# Shaping a nanobody against a TonB family protein

The target is a TonB family protein from Oxalobacteraceae, possibly a single domain of it, and the binder is a nanobody. All structures and binding outcomes here are computational predictions, and none has been measured.

Target sequence: MFRHSSARKAALGFALACAMAGCAPLSGAQHDAGGVTQKALLDFNSCAKPMYPESDLRERHQGTVALDFKVGQDGKVTASKVQHSSGFAGLDEAARVALEKCSFKPALKDGQPVEAWTVVQYVWTLG

Starting nanobody: EVQLVESGGGLVQPGGSLRLSCAASGRTFSYRFMGWYRQAPGKGRELVAGIFVKSGATGYADSVKGRFTISRDNAKNTLYLQMNSLRPEDTAVYYCAFESVSLLPGTYIFEDYWGQGTLVTVSS

A model of the two together, with the target as the first chain:
Amino acid sequence: MFRHSSARKAALGFALACAMAGCAPLSGAQHDAGGVTQKALLDFNSCAKPMYPESDLRERHQGTVALDFKVGQDGKVTASKVQHSSGFAGLDEAARVALEKCSFKPALKDGQPVEAWTVVQYVWTLG
Amino acid sequence: EVQLVESGGGLVQPGGSLRLSCAASGRTFSYRFMGWYRQAPGKGRELVAGIFVKSGATGYADSVKGRFTISRDNAKNTLYLQMNSLRPEDTAVYYCAFESVSLLPGTYIFEDYWGQGTLVTVSS
Repeated sequence: MFRHSSARKAALGFALACAMAGCAPLSGAQHDAGGVTQKALLDFNSCAKPMYPESDLRERHQGTVALDFKVGQDGKVTASKVQHSSGFAGLDEAARVALEKCSFKPALKDGQPVEAWTVVQYVWTLG
Repeated sequence: EVQLVESGGGLVQPGGSLRLSCAASGRTFSYRFMGWYRQAPGKGRELVAGIFVKSGATGYADSVKGRFTISRDNAKNTLYLQMNSLRPEDTAVYYCAFESVSLLPGTYIFEDYWGQGTLVTVSS
């Protein structure tokens, strides 16, 4: 939590003359300080419906699984893991496999699609 | 708060028909899946038929394919199950459930809201 701000102004003024490349070529000068980080947006209608595993249904297992999904620049899930188990591996896996098929609008950093993690929870209940 | 109310159950002879209804009232959610489930005495609750709200795609348990038809009313949050050619093994309490998706800070949550059930008895 330190501040080092006193001497960089002269260099920035000099670098801003690069209009052709939109000032983008200034190494490390393009920060997202003015950009907005936008989270990946789930298209929840694109997700498969997780089916109750027969053994978990028979045993009346219930619970909430929280899943981490890595969403690529194309809005597809490229990696998944169980963040917090429902308490039952079968329920966790059924939700993970089905919800991996969800599509997203990808996360944006300074207007550009970026890979990002997001959390999805699935509540297994029998009423 | 959402309340789901099933109706249309009753006693029917084998080979008969019933039409179940499920009406949602109260707070409106973004539902993505609506399903009919049933639970026979001494058995687990099973998904009988479901419909995905946006696409209209439907699915059925093998035991009811060709006999049951799921549909919804586009003007209301109402789900129907037309049950034809009923058999004694269709005897069960039938429940509707609507799956909602909620957005909280940092997470999406999928969960079902359940009705209280309506009894269907298929017997001579």

Residues are numbered sequentially along each chain, not by an antibody scheme.

The starting nanobody lays its CDR3 loop along a target strand, with Tyr108 and Phe110 making backbone hydrogen bonds to target Val119, Gln121 and Val123. The Phe110 ring sits among hydrophobic target side chains, while binder Glu99 and Asp112 form salt bridges with target Lys49. CDR1 and CDR2 meet the target between Phe44 and Lys49, and framework Trp114 rests against its C-terminus.

Each design mutates the best one so far, called the incumbent, and is compared with it.

## 1. Arg32→Tyr, Phe33→Tyr, Lys54→Ser, Thr107→Ser

Binder Arg32 touches target Phe44 and hydrogen-bonds to the backbone of Cys47 and Ala48. Phe33, Lys54 and Thr107 contact target Lys49, Asn45 and Val119, respectively. With all four replaced, predicted affinity is lower.

Tyr32 retains only the Phe44 contact, and Ser107 trades a hydrogen bond to target Val119 for one to Gln121. A ring at 32 may suit the target's polar backbone poorly, but no mutation is isolated.

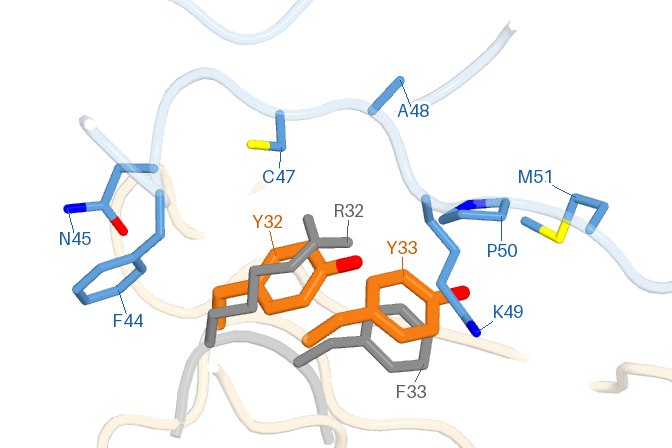
Arg32→Tyr and Phe33→Tyr, with old side chains gray, new ones orange, and target residues including Phe44, Cys47 and Lys49 blue. The close-ups each come from a single predicted structure, whose polar contacts are dashed; some don't hold up in repeat predictions, and the text doesn't count them.

## 2. Phe110→Tyr

Binder Phe110 nestles among target Leu42, Phe44, Cys47, Leu99, Val120 and Tyr122. Adding a hydroxyl is strongly disfavored by the calculation.

No reliable bound arrangement emerges. Burying a polar group without a hydrogen-bond partner is costly, which may be the problem in this greasy pocket.

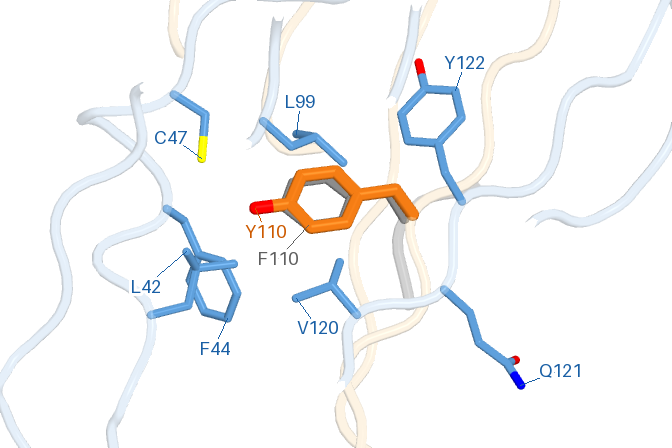
Phe110→Tyr among target Leu42, Leu99, Val120 and Tyr122.

## 3. Glu111→Arg

Glu111 in CDR3 lies against target Val123. Reversing its charge improves predicted binding, and Arg111 enters the incumbent.

Arginine touches the same valine and finds no new partner, so the contacts do not explain the gain.

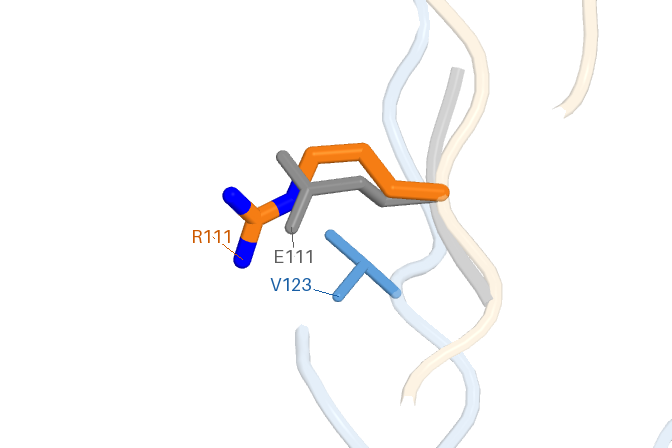
Glu111→Arg beside target Val123.

## 4. Phe29→Ser

Phe29 in CDR1 has no consistent contact with the target. Predicted binding is essentially unchanged, and the mutation is not kept.

Serine also stays out of the interface. Binder Phe52 loses its contact with target Lys49, apparently at little cost.

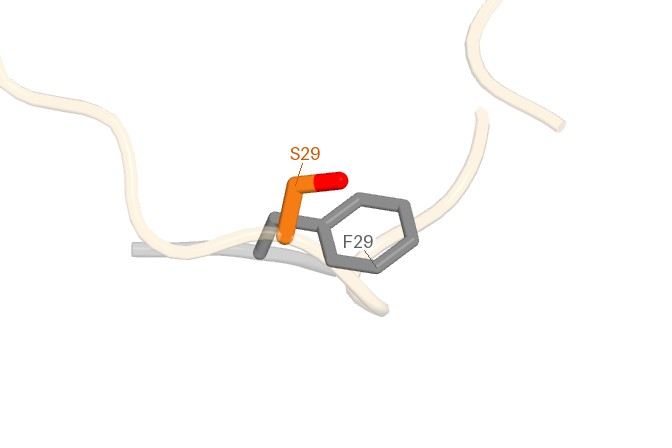
Phe29→Ser, with the old binder overlaid on the new pose and no target residue near enough to draw.

## 5. Arg32→His, Phe33→Leu, Ile109→Phe, Arg111→Leu

In CDR1, Arg32 and Phe33 meet the target's Phe44–Lys49 stretch. In CDR3, Ile109 and Arg111 touch target Gln121 and Val123. The predicted effect is strongly negative.

The nanobody cannot be placed with confidence, leaving no contacts to interpret. Reshaping both loops together may disturb the fit.

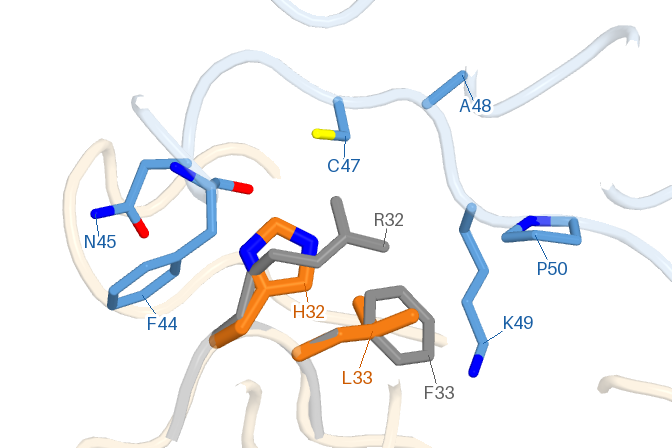
Arg32→His and Phe33→Leu, overlaid on the earlier pose near target Phe44, Cys47 and Lys49.

## 6. Tyr108→Leu

Binder Tyr108 lies against target Leu42 and Val120, hydrogen-bonds to the Leu42 backbone, and pairs with Val119 and Gln121. Predicted affinity is much lower with leucine.

Leu108 reaches target Leu42 and Phe44 but loses Val120 and the Val119 pairing. The nanobody shifts, and its Arg32 lets go of the target backbone. A broad aromatic ring probably seats this end of the strand better than a branched chain.

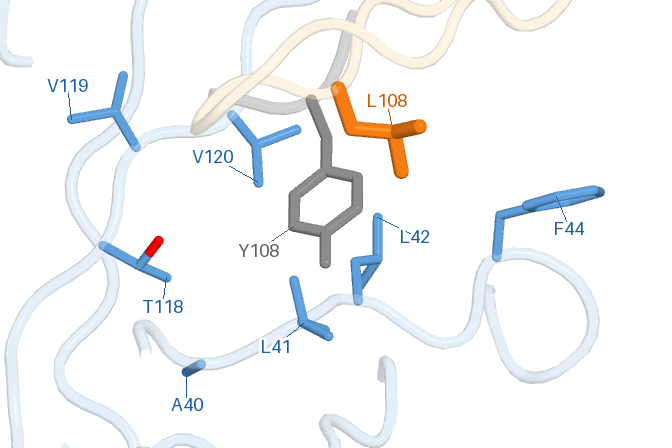
Tyr108→Leu near target Leu42, Phe44, Val119 and Val120.

## 7. Glu99→Leu

Glu99, at the base of CDR3, makes a salt bridge with target Lys49. The swap sharply reduces predicted binding.

The new leucine touches target Tyr122 instead, and the binder again moves, losing Arg32's hydrogen bonds. The charge pair likely helps fix the nanobody's orientation.

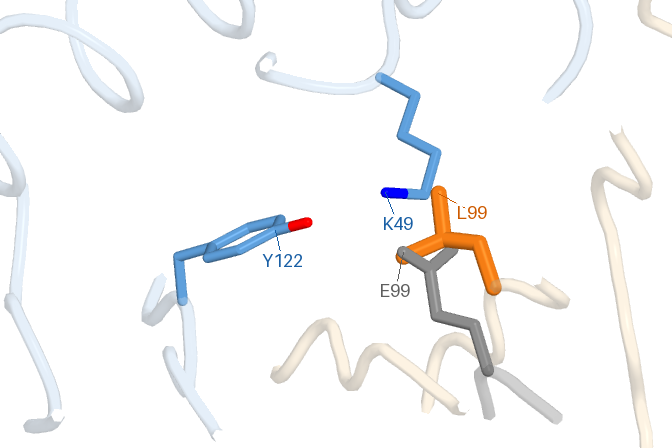
Glu99→Leu with target Lys49 and Tyr122.

## 8. Arg32→Tyr, Leu104→Pro, Pro105→Ser, Asp112→Gln

Binder Arg32 contacts target Phe44, Cys47 and Ala48, and Asp112 pairs with target Lys49. Leu104 and Pro105 in CDR3 have no lasting target contact. The calculation disfavors this set.

Tyr32 keeps Phe44 and hydrogen-bonds to Lys49, while Gln112 turns to target Tyr122. Tyr32 also appears in design 1, making it a suspect, though both times it has company.

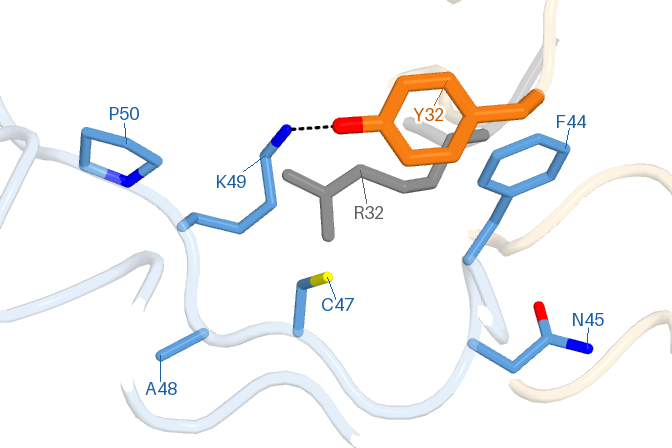
Arg32→Tyr near target Phe44, Cys47, Ala48 and Lys49.

## 9. Phe110→Trp, Arg111→Ile, Asp112→Gln

These consecutive CDR3 residues engage the target's hydrophobic pocket, Val123 and Lys49, respectively. Predicted affinity drops steeply.

Trp110 reaches target Cys102 but loses Phe44 and Val120. Ile111 stays on Val123, Gln112 bonds to target Tyr122, and binder Arg32 moves close to the like-charged Lys49. Tryptophan may be too bulky for the pocket, although its neighbors could also contribute.

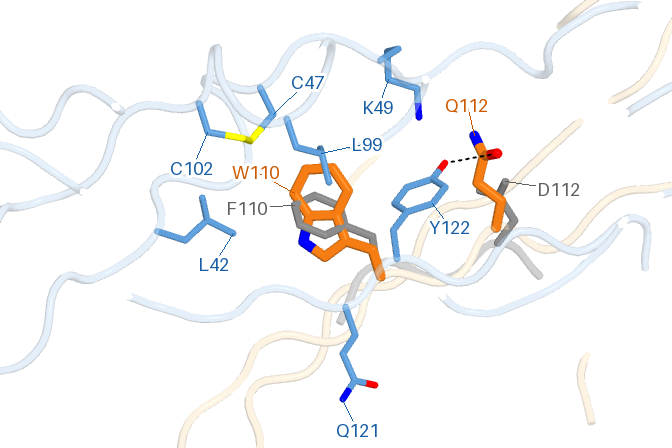
Phe110→Trp and Asp112→Gln with target Lys49, Leu99, Cys102 and Tyr122.

## 10. Arg32→Leu, Phe33→Ser, Tyr108→Val

Binder Arg32 and Phe33 cover the target's Phe44–Lys49 stretch, while Tyr108 covers target Leu42 and Val120. This combination has a large negative predicted effect.

The calculation finds no convincing complex. Losing the ring at 108 is a plausible cause, given design 6, but the CDR1 mutations cannot be excluded.

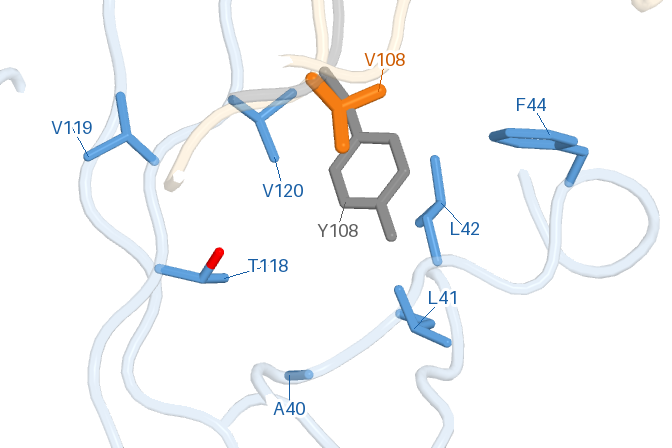
Tyr108→Val near target Leu41, Leu42 and Val120.

## 11. Lys54→His, Gly106→Phe, Tyr108→Phe, Phe110→Leu

Binder Lys54 touches target Asn45, and Gly106 grazes target Lys39 and Val119. Tyr108 lies on target Leu42 and Val120, and Phe110 fills the pocket. Predicted binding is greatly reduced.

His54 and Phe106 inherit the old contacts. Phe108 loses the hydrogen bond to Leu42 but keeps its packing and adds target Leu41. Leu110 holds its backbone pairing yet packs only against target Tyr122, so an underfilled pocket is the likeliest explanation.

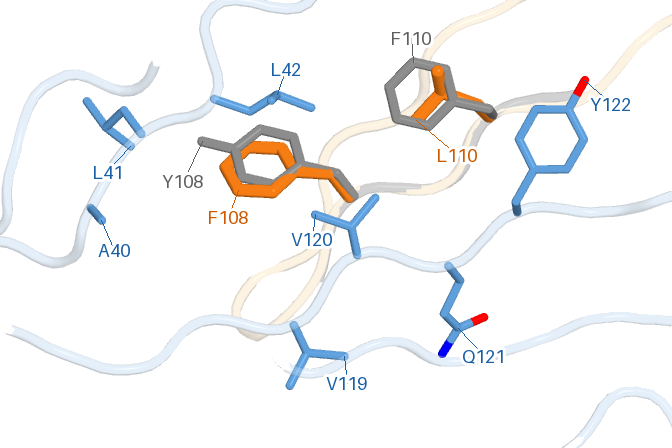
Tyr108→Phe and Phe110→Leu with target Leu41, Leu42, Val120 and Tyr122.

## 12. Tyr31→Val, Arg32→Asn, Asp112→Met

Binder Tyr31 has no stable target contact, Arg32 bonds to the backbone of target Cys47 and Ala48, and Asp112 pairs with target Lys49. Predicted affinity is higher, and all three mutations join Arg111 in the incumbent.

Asn32 rests on target Phe44 and hydrogen-bonds to its backbone. Met112 only brushes target Tyr122, Val123 and Thr125, and Val31 remains unengaged. Binder Arg45 also leaves the vicinity of target Arg60.

Arg32's hydrogen bonds and Asp112's salt bridge thus appear replaceable. A compact polar residue at 32 or less charge repulsion may help, but the credit cannot be divided.

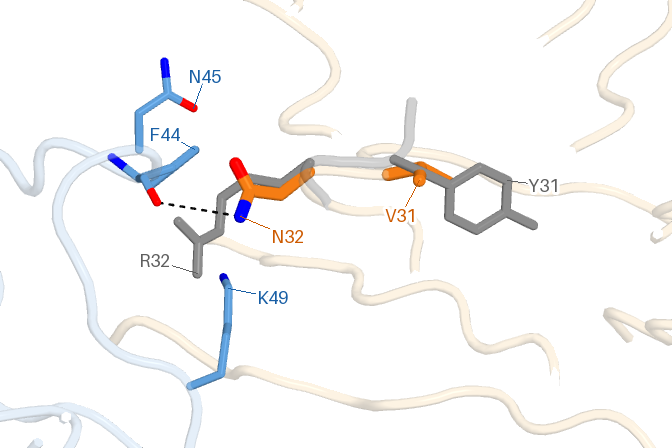
Arg32→Asn and Tyr31→Val near target Phe44, Asn45 and Lys49, with the old binder overlaid on the new pose.

## 13. Ala57→Arg, Thr107→Val, Phe110→Thr

Ala57 in CDR2 has no regular target partner. Binder Thr107 hydrogen-bonds to the backbone of target Val119, and Phe110 occupies the pocket. The design is heavily disfavored by the calculation.

No dependable pose results. Threonine is probably too small and polar for the pocket, and valine lacks the hydroxyl that Thr107 uses.

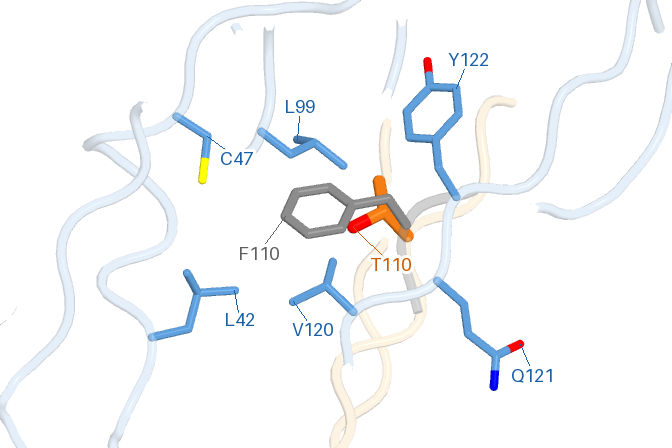
Phe110→Thr, overlaid on the earlier pose among target Leu42, Leu99, Val120 and Tyr122.

## 14. Glu99→Asp, Pro105→Gly, Met112→Asn

Within CDR3, Glu99 pairs with target Lys49, Pro105 makes no persistent contact, and Met112 skims the target around Tyr122. Predicted affinity is far lower.

Asp99 keeps the salt bridge and Asn112 bonds to Tyr122, but the binder shifts. Its Thr107 loses the hydrogen bond to target Val119, and Tyr108 leaves target Val120. The shorter acid may pull the nanobody out of position, or glycine may loosen the loop.

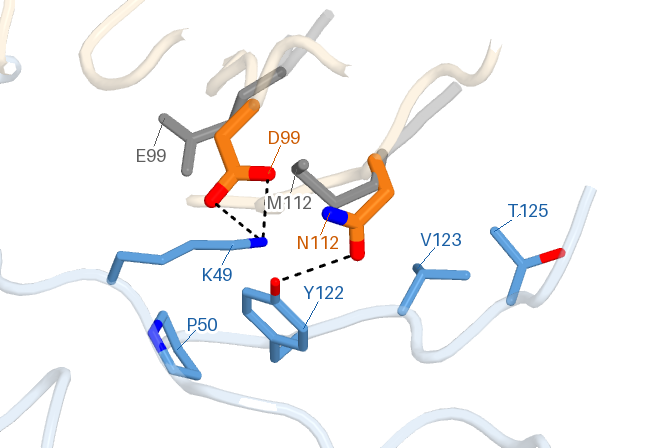
Met112→Asn and Glu99→Asp near target Lys49, Tyr122 and Val123.

## 15. Ser55→Thr, Pro105→Phe, Phe110→Met

Ser55 in CDR2 lightly contacts target Asn45, binder Pro105 has no settled partner, and Phe110 sits in the pocket. The predicted effect is negative.

Positions 55 and 105 gain no contacts. Met110 reaches target Leu99, Val120 and Tyr122 but misses Leu42 and Cys47, suggesting that a flexible hydrophobic chain only partly replaces the ring.

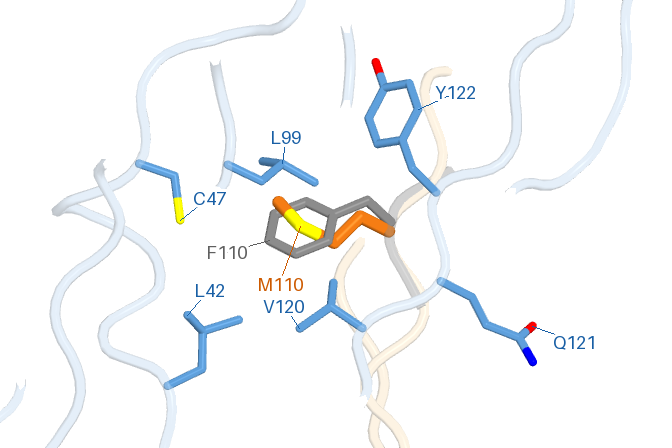
Phe110→Met among target Leu42, Cys47, Leu99 and Tyr122.

## 16. Phe52→Asn, Gly59→Arg, Thr107→Ser, Tyr108→Trp

In CDR2, Phe52 touches target Asn45 and Lys49, while Gly59 has no sustained contact. In CDR3, Thr107 bonds to target Val119, and Tyr108 covers target Leu42, Phe44 and Val120. The calculation favors this design, which becomes the incumbent.

Asn52 hydrogen-bonds to target Asn45, and Arg59 to the backbone of target Asn45 and Cys47, despite the positive Lys49 nearby. Ser107 bonds to target Gln121. Trp108 gives up the Leu42 hydrogen bond but extends its packing to target Leu41. Framework Gln39, Arg45 and Glu46 gain contacts with target Leu57, Tyr52 and Met51, respectively.

The polar CDR2 contacts and the larger ring are both plausible contributors, though neither is tested alone.

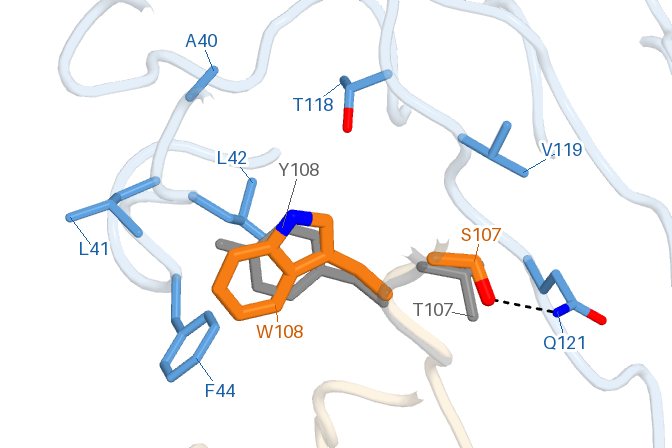
Tyr108→Trp and Thr107→Ser with target Leu41, Leu42, Phe44, Val119 and Gln121.

## The resulting nanobody

Design 16 is the best overall, with a confidently modelled interface and much better predicted binding than the start. It carries Tyr31→Val, Arg32→Asn, Phe52→Asn, Gly59→Arg, Thr107→Ser, Tyr108→Trp, Glu111→Arg and Asp112→Met.

Final sequence: EVQLVESGGGLVQPGGSLRLSCAASGRTFSVNFMGWYRQAPGKGRELVAGINVKSGATRYADSVKGRFTISRDNAKNTLYLQMNSLRPEDTAVYYCAFESVSLLPGSWIFRMYWGQGTLVTVSS

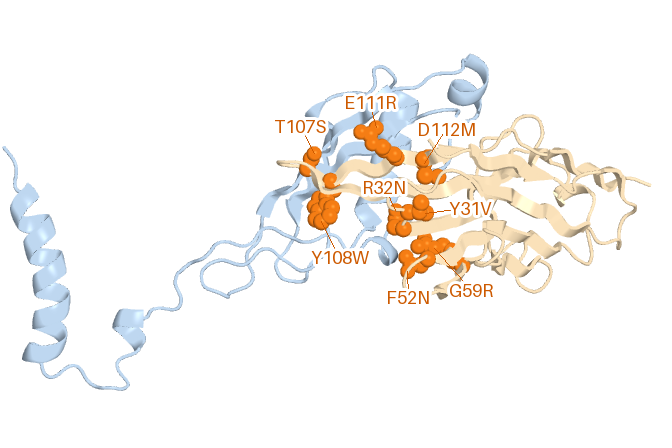
The final complex, with the target pale blue, the binder pale orange, and side chains that differ from the start as orange spheres.

## What this target wants from a binder

The predictions favor a CDR3 that pairs its backbone with the target's Val119–Val123 strand and is anchored by three side chains. At binder position 110, they prefer phenylalanine in the pocket lined by target Leu42, Cys47, Leu99, Val120 and Tyr122. At 108, they prefer a broad aromatic, tyrosine or tryptophan, over target Leu42 and Val120. At binder position 99, they prefer glutamate reaching target Lys49.

Around that core, arginine is favored over glutamate at 111. Hydrogen-bonding side chains facing target Phe44–Cys47, namely binder Asn32, Asn52 and Arg59, also appear in favored designs, though only as parts of combinations.

The calculations argue most directly against a hydroxyl on the ring at 110 and against leucine at binder positions 108 or 99. With less certainty, they also discourage other replacements at 110, tyrosine at 32 and a shorter acid at 99.